Designing an antibody against Bradyrhizobium diazoefficiens blr1755

How do you grip a surface that is partly polar and partly greasy? Our site on blr1755, an uncharacterized protein from Bradyrhizobium diazoefficiens, sets a serine-rich helix beside hydrophobic strands and a loop bearing a glutamate. Every structure and binding effect here is computed, not measured.

The target: MINLTDSAVNAIKSAISSSERRAGGLRVMIEAGGCNGFKYKMGIADEPKPDDTVIDCDGLKVFVDSKSREHLAGTTIDFVLAPESSGFTFHNPNAATNCSCGKSFG

The starting antibody Fv: VH: QVQLVQSGAEVKKPGASVKVSCKASGYISPDLVINWMRQAPGQGLEWMGWIYPGKDKITYADKFQGRVTFTLDTSISTAYMELSRLRSDDTAVYYCARLDIRKPDENYWGQGTLVTVSS VL: DVVMTQSPLSLPVTLGQPASISCRSSQSLANSYGVVLLHWYLQKPGQSPQLLIYLLPNRASGVPDRFSGSGSGTDFTLKISRVEAEDVGVYYCMQQLQEPYTFGQGTKLEIK

A model of the two together, with the target as the first chain:
Amino acid sequence: MINLTDSAVNAIKSAISSSERRAGGLRVMIEAGGCNGFKYKMGIADEPKPDDTVIDCDGLKVFVDSKSREHLAGTTIDFVLAPESSGFTFHNPNAATNCSCGKSFG
Amino acid sequence: QVQLVQSGAEVKKPGASVKVSCKASGYISPDLVINWMRQAPGQGLEWMGWIYPGKDKITYADKFQGRVTFTLDTSISTAYMELSRLRSDDTAVYYCARLDIRKPDENYWGQGTLVTVSS
Amino acid sequence: DVVMTQSPLSLPVTLGQPASISCRSSQSLANSYGVVLLHWYLQKPGQSPQLLIYLLPNRASGVPDRFSGSGSGTDFTLKISRVEAEDVGVYYCMQQLQEPYTFGQGTKLEIK
């Protein structure tokens, strides 16, 4: 199961509210790339794909890509408002390595 | 549950310095950032900068660069703002605050410290 | 610096009536993810500012649902659906997208 901090949920709700497009929720997946071979990918989506797992996080619908579900299990998504940058970070306790930036894993 | 308690009001003469304390109590996030703001009588709010001890970083707003120093004593969880070469237009209420918007329950302002600069 | 402009600066309102406060920024307040780094504060008489709305449009804990924030780009609005006596004070919008963090000039809400 994927986890979102309150910070992440609220930041995503803000992004959805500012979007000109209709948004049903947040879609989360992984793709090849990044510093350790896998890279987290997420974006606002109108509706889930047919085989997505749909999770409700405090009124935010999260669509988890079926191919990515095993890799994302136990991952925590956070939103950090750092003085130098603001952004989402990911922590996967089951990854062999996590990039210091929090956006990729191996 | 985090509270920020500031030192008491100060009266200073032009050219002096003032050091305002801001003691944090309750649970303190590892990502603590203490911001300083001021509000002149009957005026709006002005950001002065922040101290981020977890990253060993400090930022001062350009207007205050060279006159303000932020410090933190972690042993007593107390931040300090020192403003030097005071002028009469430095008369204001000075606030310390957490502006950690990720955790709105932890977005707290101290009660304010009135600093009056008069001859 | 990002300039924040509020209107009106003085807002007398009859109890139970709606109120609306405008805030305009000199540039977009959305970061690269579309997250809006715009917040609203209320400073009640004799008190420190308190958070109402953060990362627009999120309502802070304990803030009644008669408060709502909306807007995008550079134009933002705080609405109070039914003004109550405890709503008296000065309302500030604030941006936290880039340093220096800046506030609007404030809108003083009073019961007439």

H: and L: mark the antibody's heavy and light chains, and unprefixed residues are the target's. Each chain is numbered sequentially. Every candidate is built on, and compared with, the best design so far, the parent sequence.

1. If the binder undergoes H:R102→Y, L:Y33→F and L:P57→L, its complex is predicted to form less readily. H:Y102 leaves S7 for F79 and L81. L:F33 loses the tyrosine's hydrogen bond to K103 and settles against A15, M42, G43, I44 and F88, while L:L57 only grazes the helix. We can't yet assign blame.

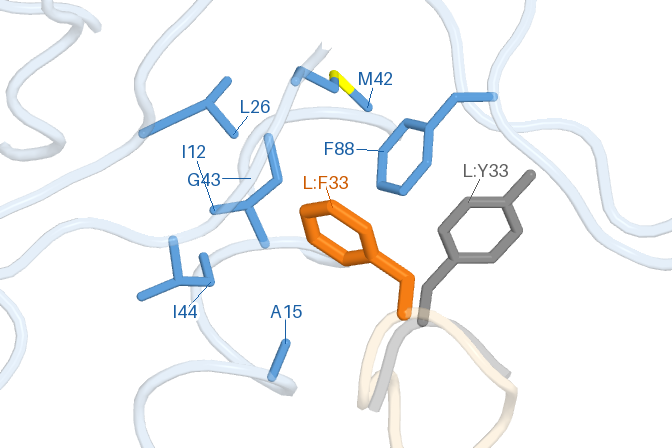
L:Y33→F near A15, M42, I44 and F88, with the old side chain gray, the new one orange and target residues blue. Throughout, dashed lines are the polar contacts of just the one model drawn; the text counts only contacts that most of the models share.

2. Per the model, L:Y33→F with L:P57→L probably enhances recognition slightly. L:F33 occupies the same hydrophobic pocket, also reaching L26, which plausibly suits a ring without a hydroxyl. Both swaps enter the parent sequence, and the previous setback points to H:R102→Y.

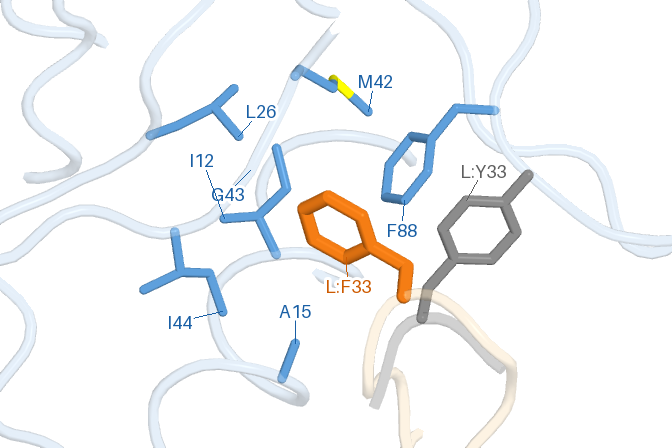
L:Y33→F with A15, L26, M42, I44 and F88.

3. For the L:L57→N variant, we'd expect weaker binding than the parent's. Asparagine gains a hydrogen bond to S17, but backbone bonds to S14 and S18 disappear, as does a salt bridge from H:R102 to D78. Those losses may outweigh the gain.

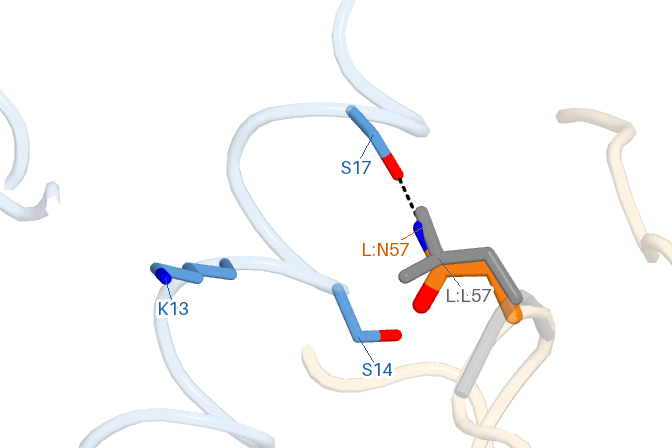
L:L57→N with K13, S14 and S17.

4. When you put in H:I101→T and L:N58→I, predicted affinity holds. The smaller threonine only brushes L81, and L:I58 stays against N10 without the hydrogen bond to its backbone. The losses seem tolerable, but a tie leaves the parent sequence unchanged.

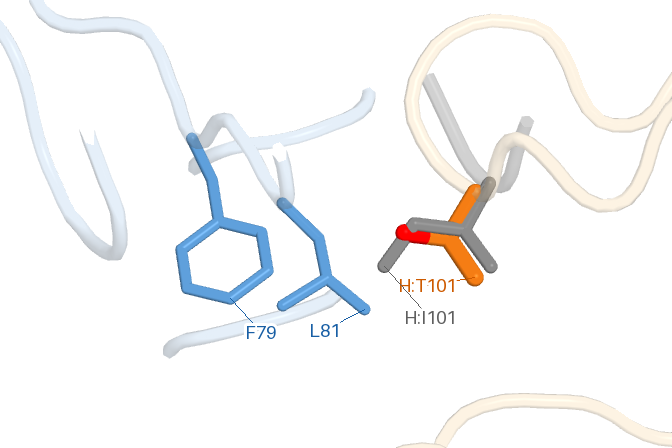
H:I101→T with F79 and L81.

5. The binder is changed by L:V36→T and L:Q96→I, and modelled binding suffers. L:I96 keeps the contact with L81. L:T36 bonds to S18, but the backbone bonds from that position to S14 and from L:G34 to S18 are gone, perhaps a poor exchange.

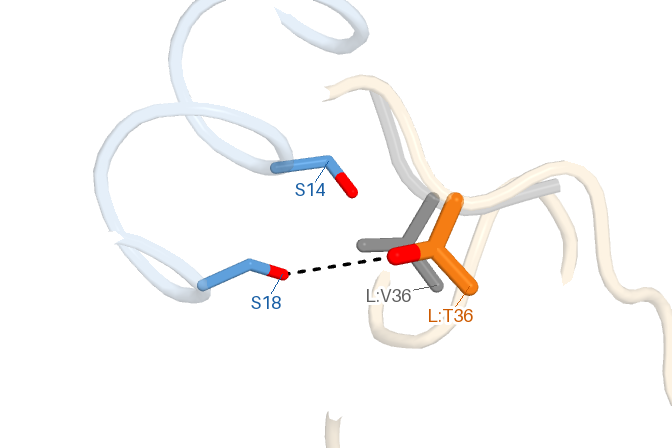
L:V36→T with S14 and S18.

6. If we make L:L29→V, the complex is expected to form more readily. Neither side chain has a lasting contact with the target, so the contacts don't explain it; an effect on loop shape is possible. We carry the swap forward.

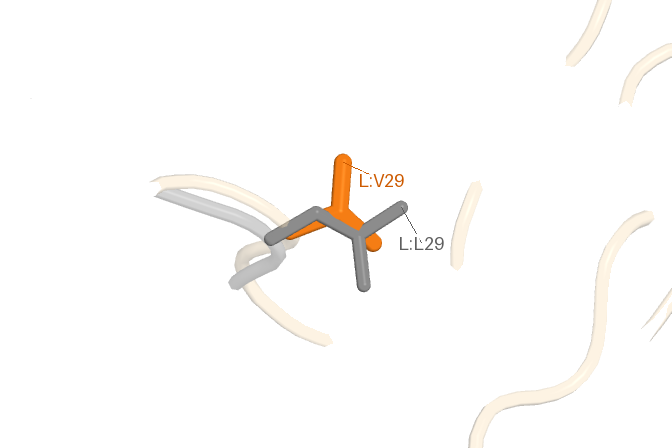
L:L29→V, with no target residue near enough to draw.

7. Per the model, H:R102→D, L:V35→L and L:L57→W together probably impair recognition severely. In the parent, H:R102 pairs with D78, L:V35 nestles against A11, F79 and F88, and L:L57 touches K13. Charge repulsion and crowding are plausible, but this candidate can't be placed reliably on the target, so these remain guesses.

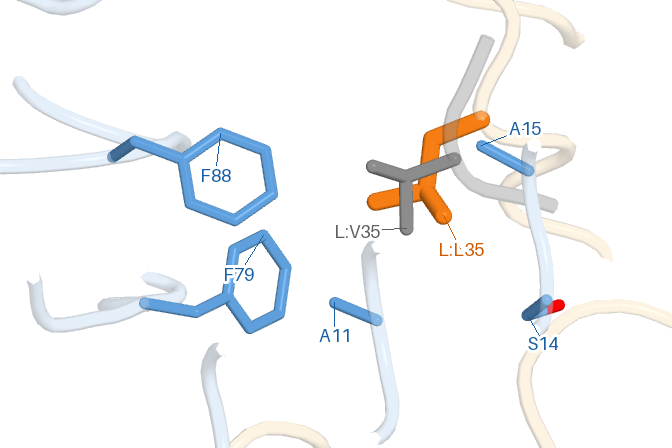
L:V35→L with A11, F79 and F88.

8. For H:R102→Y alone, we'd expect weaker binding. Tyrosine keeps the V80 contact and adds a backbone hydrogen bond to S7, but a neutral ring cannot replace the salt bridge to D78, which is the likely cost.

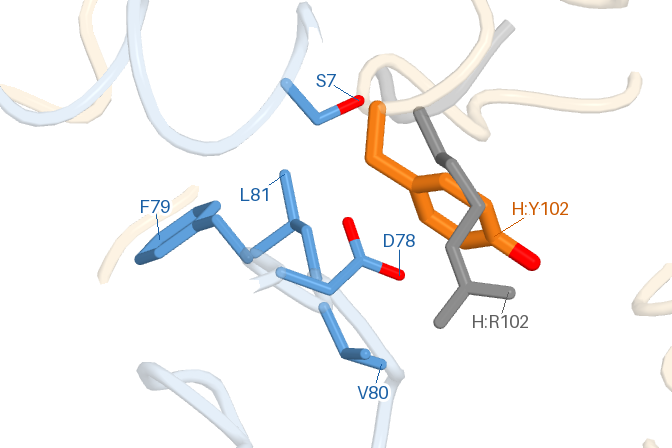
H:R102→Y with S7, D78 and V80.

9. When you put in H:L99→W, H:R102→Y and L:E99→V, predicted affinity rises. Where leucine made no stable contact, H:W99 lies against L81 and P83 and hydrogen-bonds to the L81 backbone. H:I101 now pairs backbone to backbone with L81 too. H:Y102 again trades D78 for S7, and L:V99 stays off the target. Tryptophan looks the likeliest contributor, though nothing separates it from the valine. All three join the parent sequence.

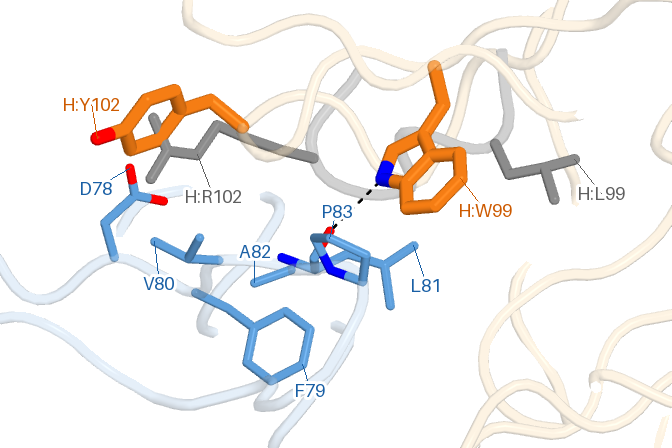
H:R102→Y and H:L99→W along D78 to P83, with the old binder laid onto the new pose.

10. The binder is changed by H:W50→F, L:G34→V and L:V35→Y. What follows is a large predicted loss. H:F50 keeps P83 but drops E84, and L:V34 makes a backbone bond to S18. L:Y35 leaves A11 and bonds to S86 and G87, while L:N31 loses its own bond to S86. The added bulk may disturb a snug fit.

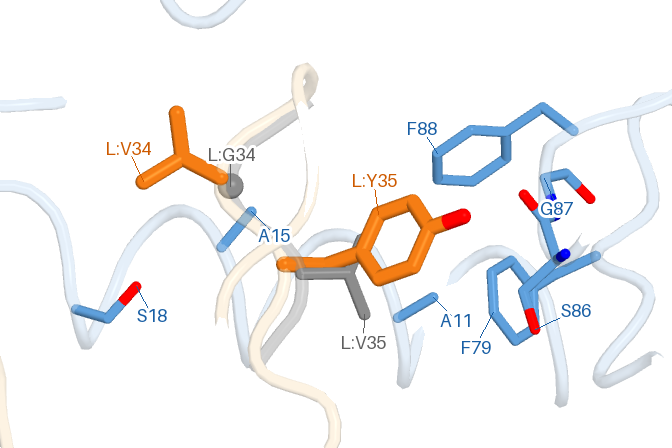
L:V35→Y and L:G34→V with A11, S18, F79, S86 and F88.

11. If the binder undergoes H:T59→D, L:F33→M and L:L55→W, we predict its complex forms less readily. Aspartate brings negative charge near E84, whose salt bridge to H:K57 breaks. Methionine retains only F88 from the pocket. Either change could hurt, despite tryptophan's added reach to S7 and N10.

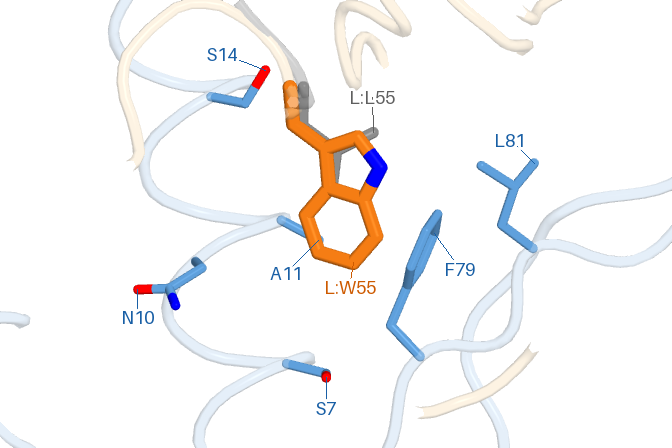
L:L55→W with S7, N10, A11 and F79.

12. Per the model, L:L57→N on the current parent probably leaves recognition intact. Again the S17 hydrogen bond appears and the bond from L:V36 to S14 goes. This swap was costly earlier, so its effect seems to depend on the surrounding sequence.

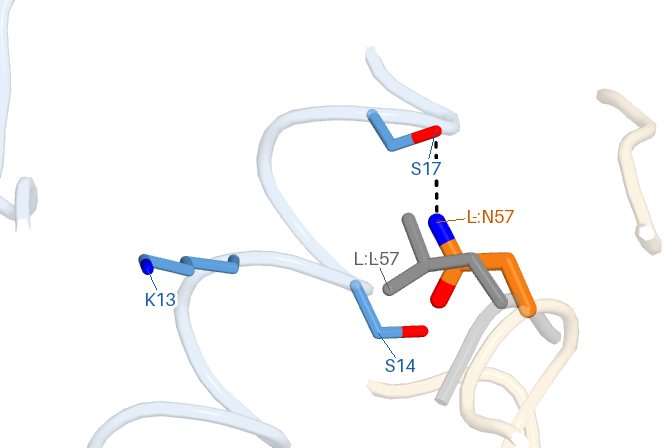
L:L57→N with K13, S14 and S17.

13. For the candidate with H:L32→Y, L:N58→H and L:L97→R, we'd expect binding on par with the parent's. Histidine preserves the bond to the N10 backbone and adds contact with K13. The other new side chains don't steadily engage the target, which fits the tie.

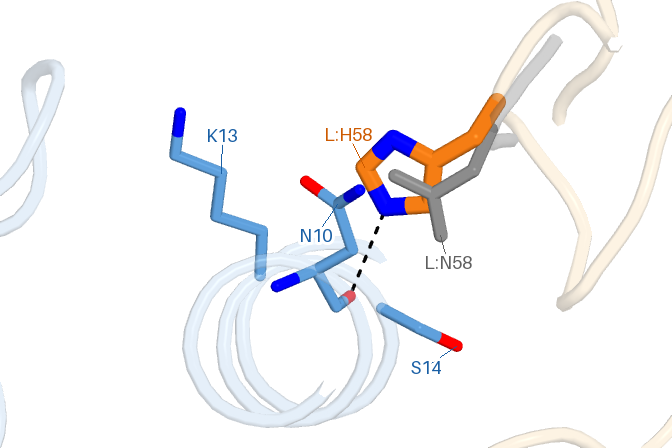
L:N58→H with N10, K13 and S14.

14. When you put in L:F33→V, computed affinity falls. Valine still touches F88 but gives up A15, L26, M42, G43 and I44. Being hydrophobic is apparently not enough: the side chain must also reach into the pocket.

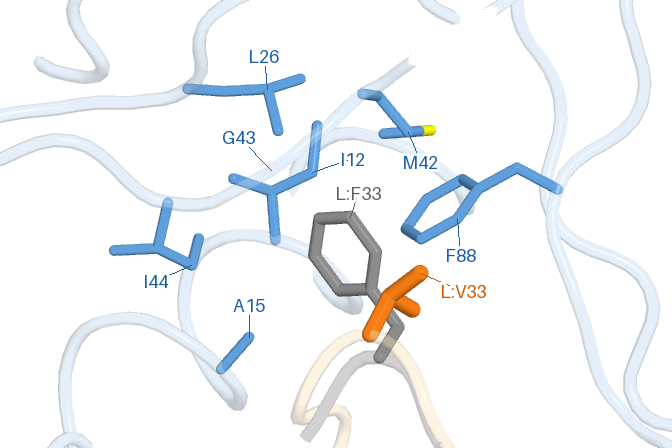
L:F33→V with A15, L26, M42, I44 and F88.

15. The binder is changed by H:Y52→F, H:I101→Y and L:L55→W, and predicted binding drops sharply. H:F52 still meets P83, and L:W55 again spreads along the helix. H:Y101, however, loses the backbone pairing with L81, while the H:W99 hydrogen bond and H:K57 salt bridge also go. Both candidates with L:W55 lose those last two, so we can't simply blame the tyrosine.

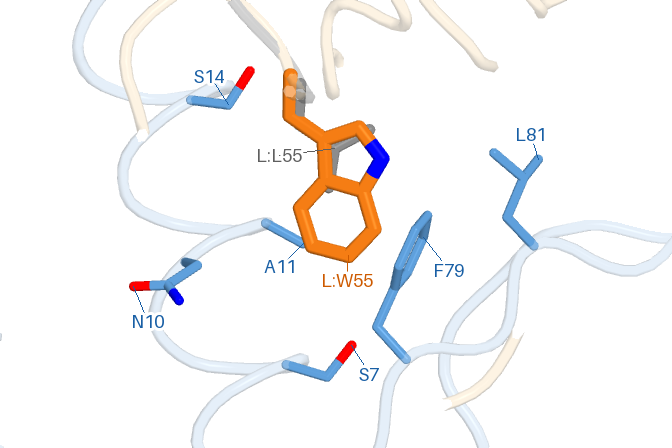
L:L55→W with S7, N10, A11 and F79.

16. If we make L:N58→I alone, the complex is expected to form as readily as before. Isoleucine rests on N10 without bonding to its backbone, suggesting once more that this hydrogen bond is dispensable.

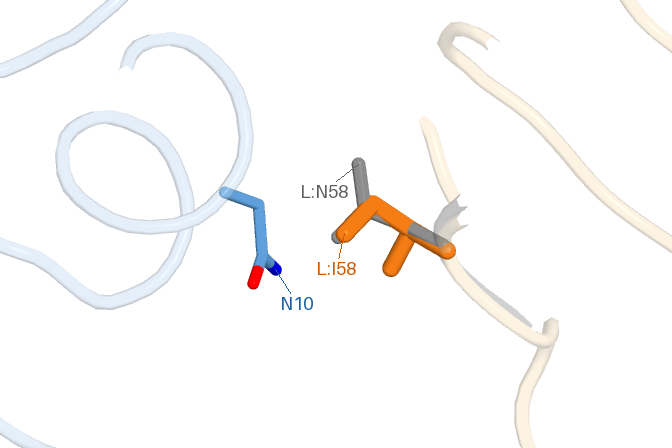
L:N58→I with N10.

17. Per the model, the reversal L:L57→P probably leaves recognition intact. Contact shifts from K13 and S14 to S14 and S17, and L:L56 regains its backbone bond to S14. So candidate 2 probably owes its slight gain to L:F33.

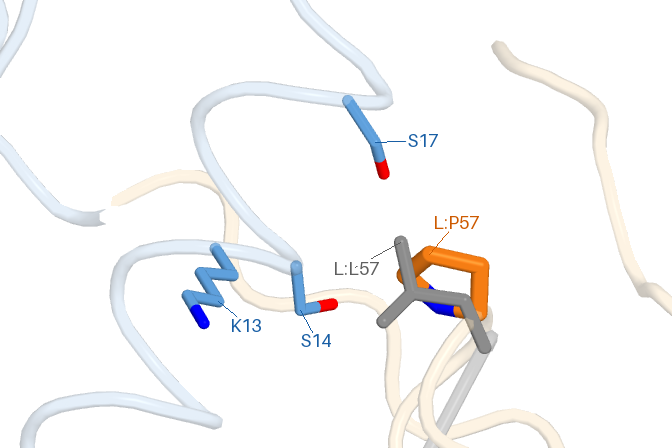
L:L57→P with K13, S14 and S17.

18. For L:L57→P, L:N58→H and L:L97→R combined, we'd expect binding to match the parent's. Proline skims the helix, histidine holds N10 and touches K13, and arginine finds no steady partner. Swaps tolerated earlier appear tolerated together.

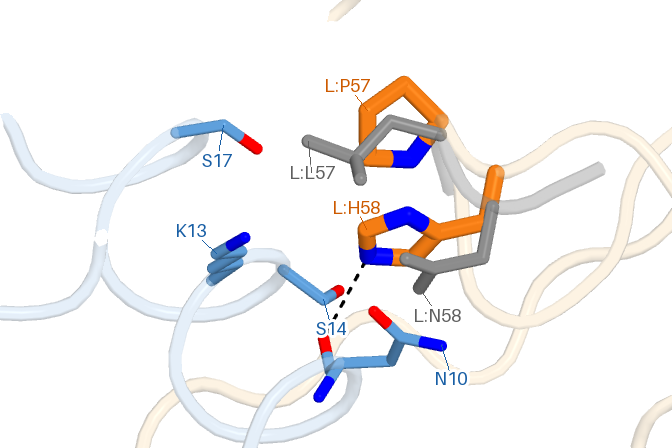
L:N58→H and L:L57→P with N10, K13, S14 and S17.

19. When you put in H:W50→R and L:V36→Q, predicted affinity falls. Glutamine keeps the S14 bond and adds one to S18. Arginine touches P83 but, despite its charge, not E84, and the H:K57 salt bridge is lost. A looser hold on that loop may be responsible, though neither swap is tested alone.

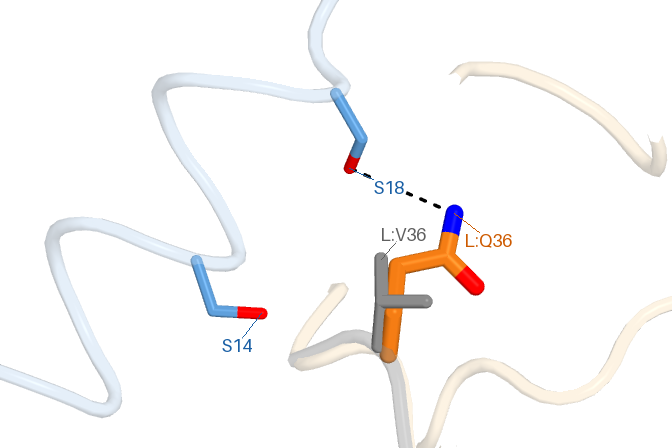
L:V36→Q with S14 and S18.

The best design is candidate 9, predicted to bind far better than the start, with a confidently modelled interface. It carries H:L99→W, H:R102→Y, L:L29→V, L:Y33→F, L:P57→L and L:E99→V.

Its sequence: VH: QVQLVQSGAEVKKPGASVKVSCKASGYISPDLVINWMRQAPGQGLEWMGWIYPGKDKITYADKFQGRVTFTLDTSISTAYMELSRLRSDDTAVYYCARWDIYKPDENYWGQGTLVTVSS VL: DVVMTQSPLSLPVTLGQPASISCRSSQSVANSFGVVLLHWYLQKPGQSPQLLIYLLLNRASGVPDRFSGSGSGTDFTLKISRVEAEDVGVYYCMQQLQVPYTFGQGTKLEIK

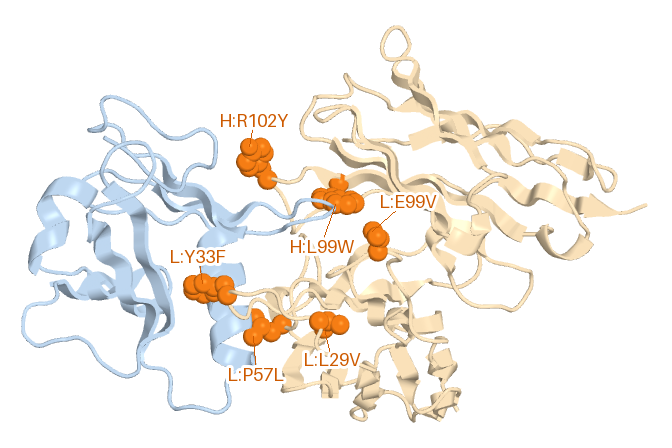
The whole final complex, with the target pale blue, the binder pale orange and side chains that differ from the start as orange spheres.

So what does this target want? The predictions favor a phenyl ring, L:F33, filling the pocket around A15, M42, I44 and F88. Along V80 to P83, they favor hydrophobic packing combined with hydrogen bonds to the L81 backbone, as H:W99 and H:I101 supply. The best design also keeps aromatic H:W50 and H:Y52 on P83, positive H:K57 on E84, and aliphatic L:V35 and L:L55 against A11 and F79. Away from the interface, the smaller L:V29 is preferred, while L:L57 and L:N58 allow some variety.

The predictions disfavor shrinking L:F33, or giving up the D78 salt bridge without compensation. More tentatively, because these swaps come in groups, they warn against enlarging L:V35 or L:L55 and against placing an acid beside E84. And they give little reason to chase extra hydrogen bonds to S17 or S18: no candidate that adds one is predicted to bind better.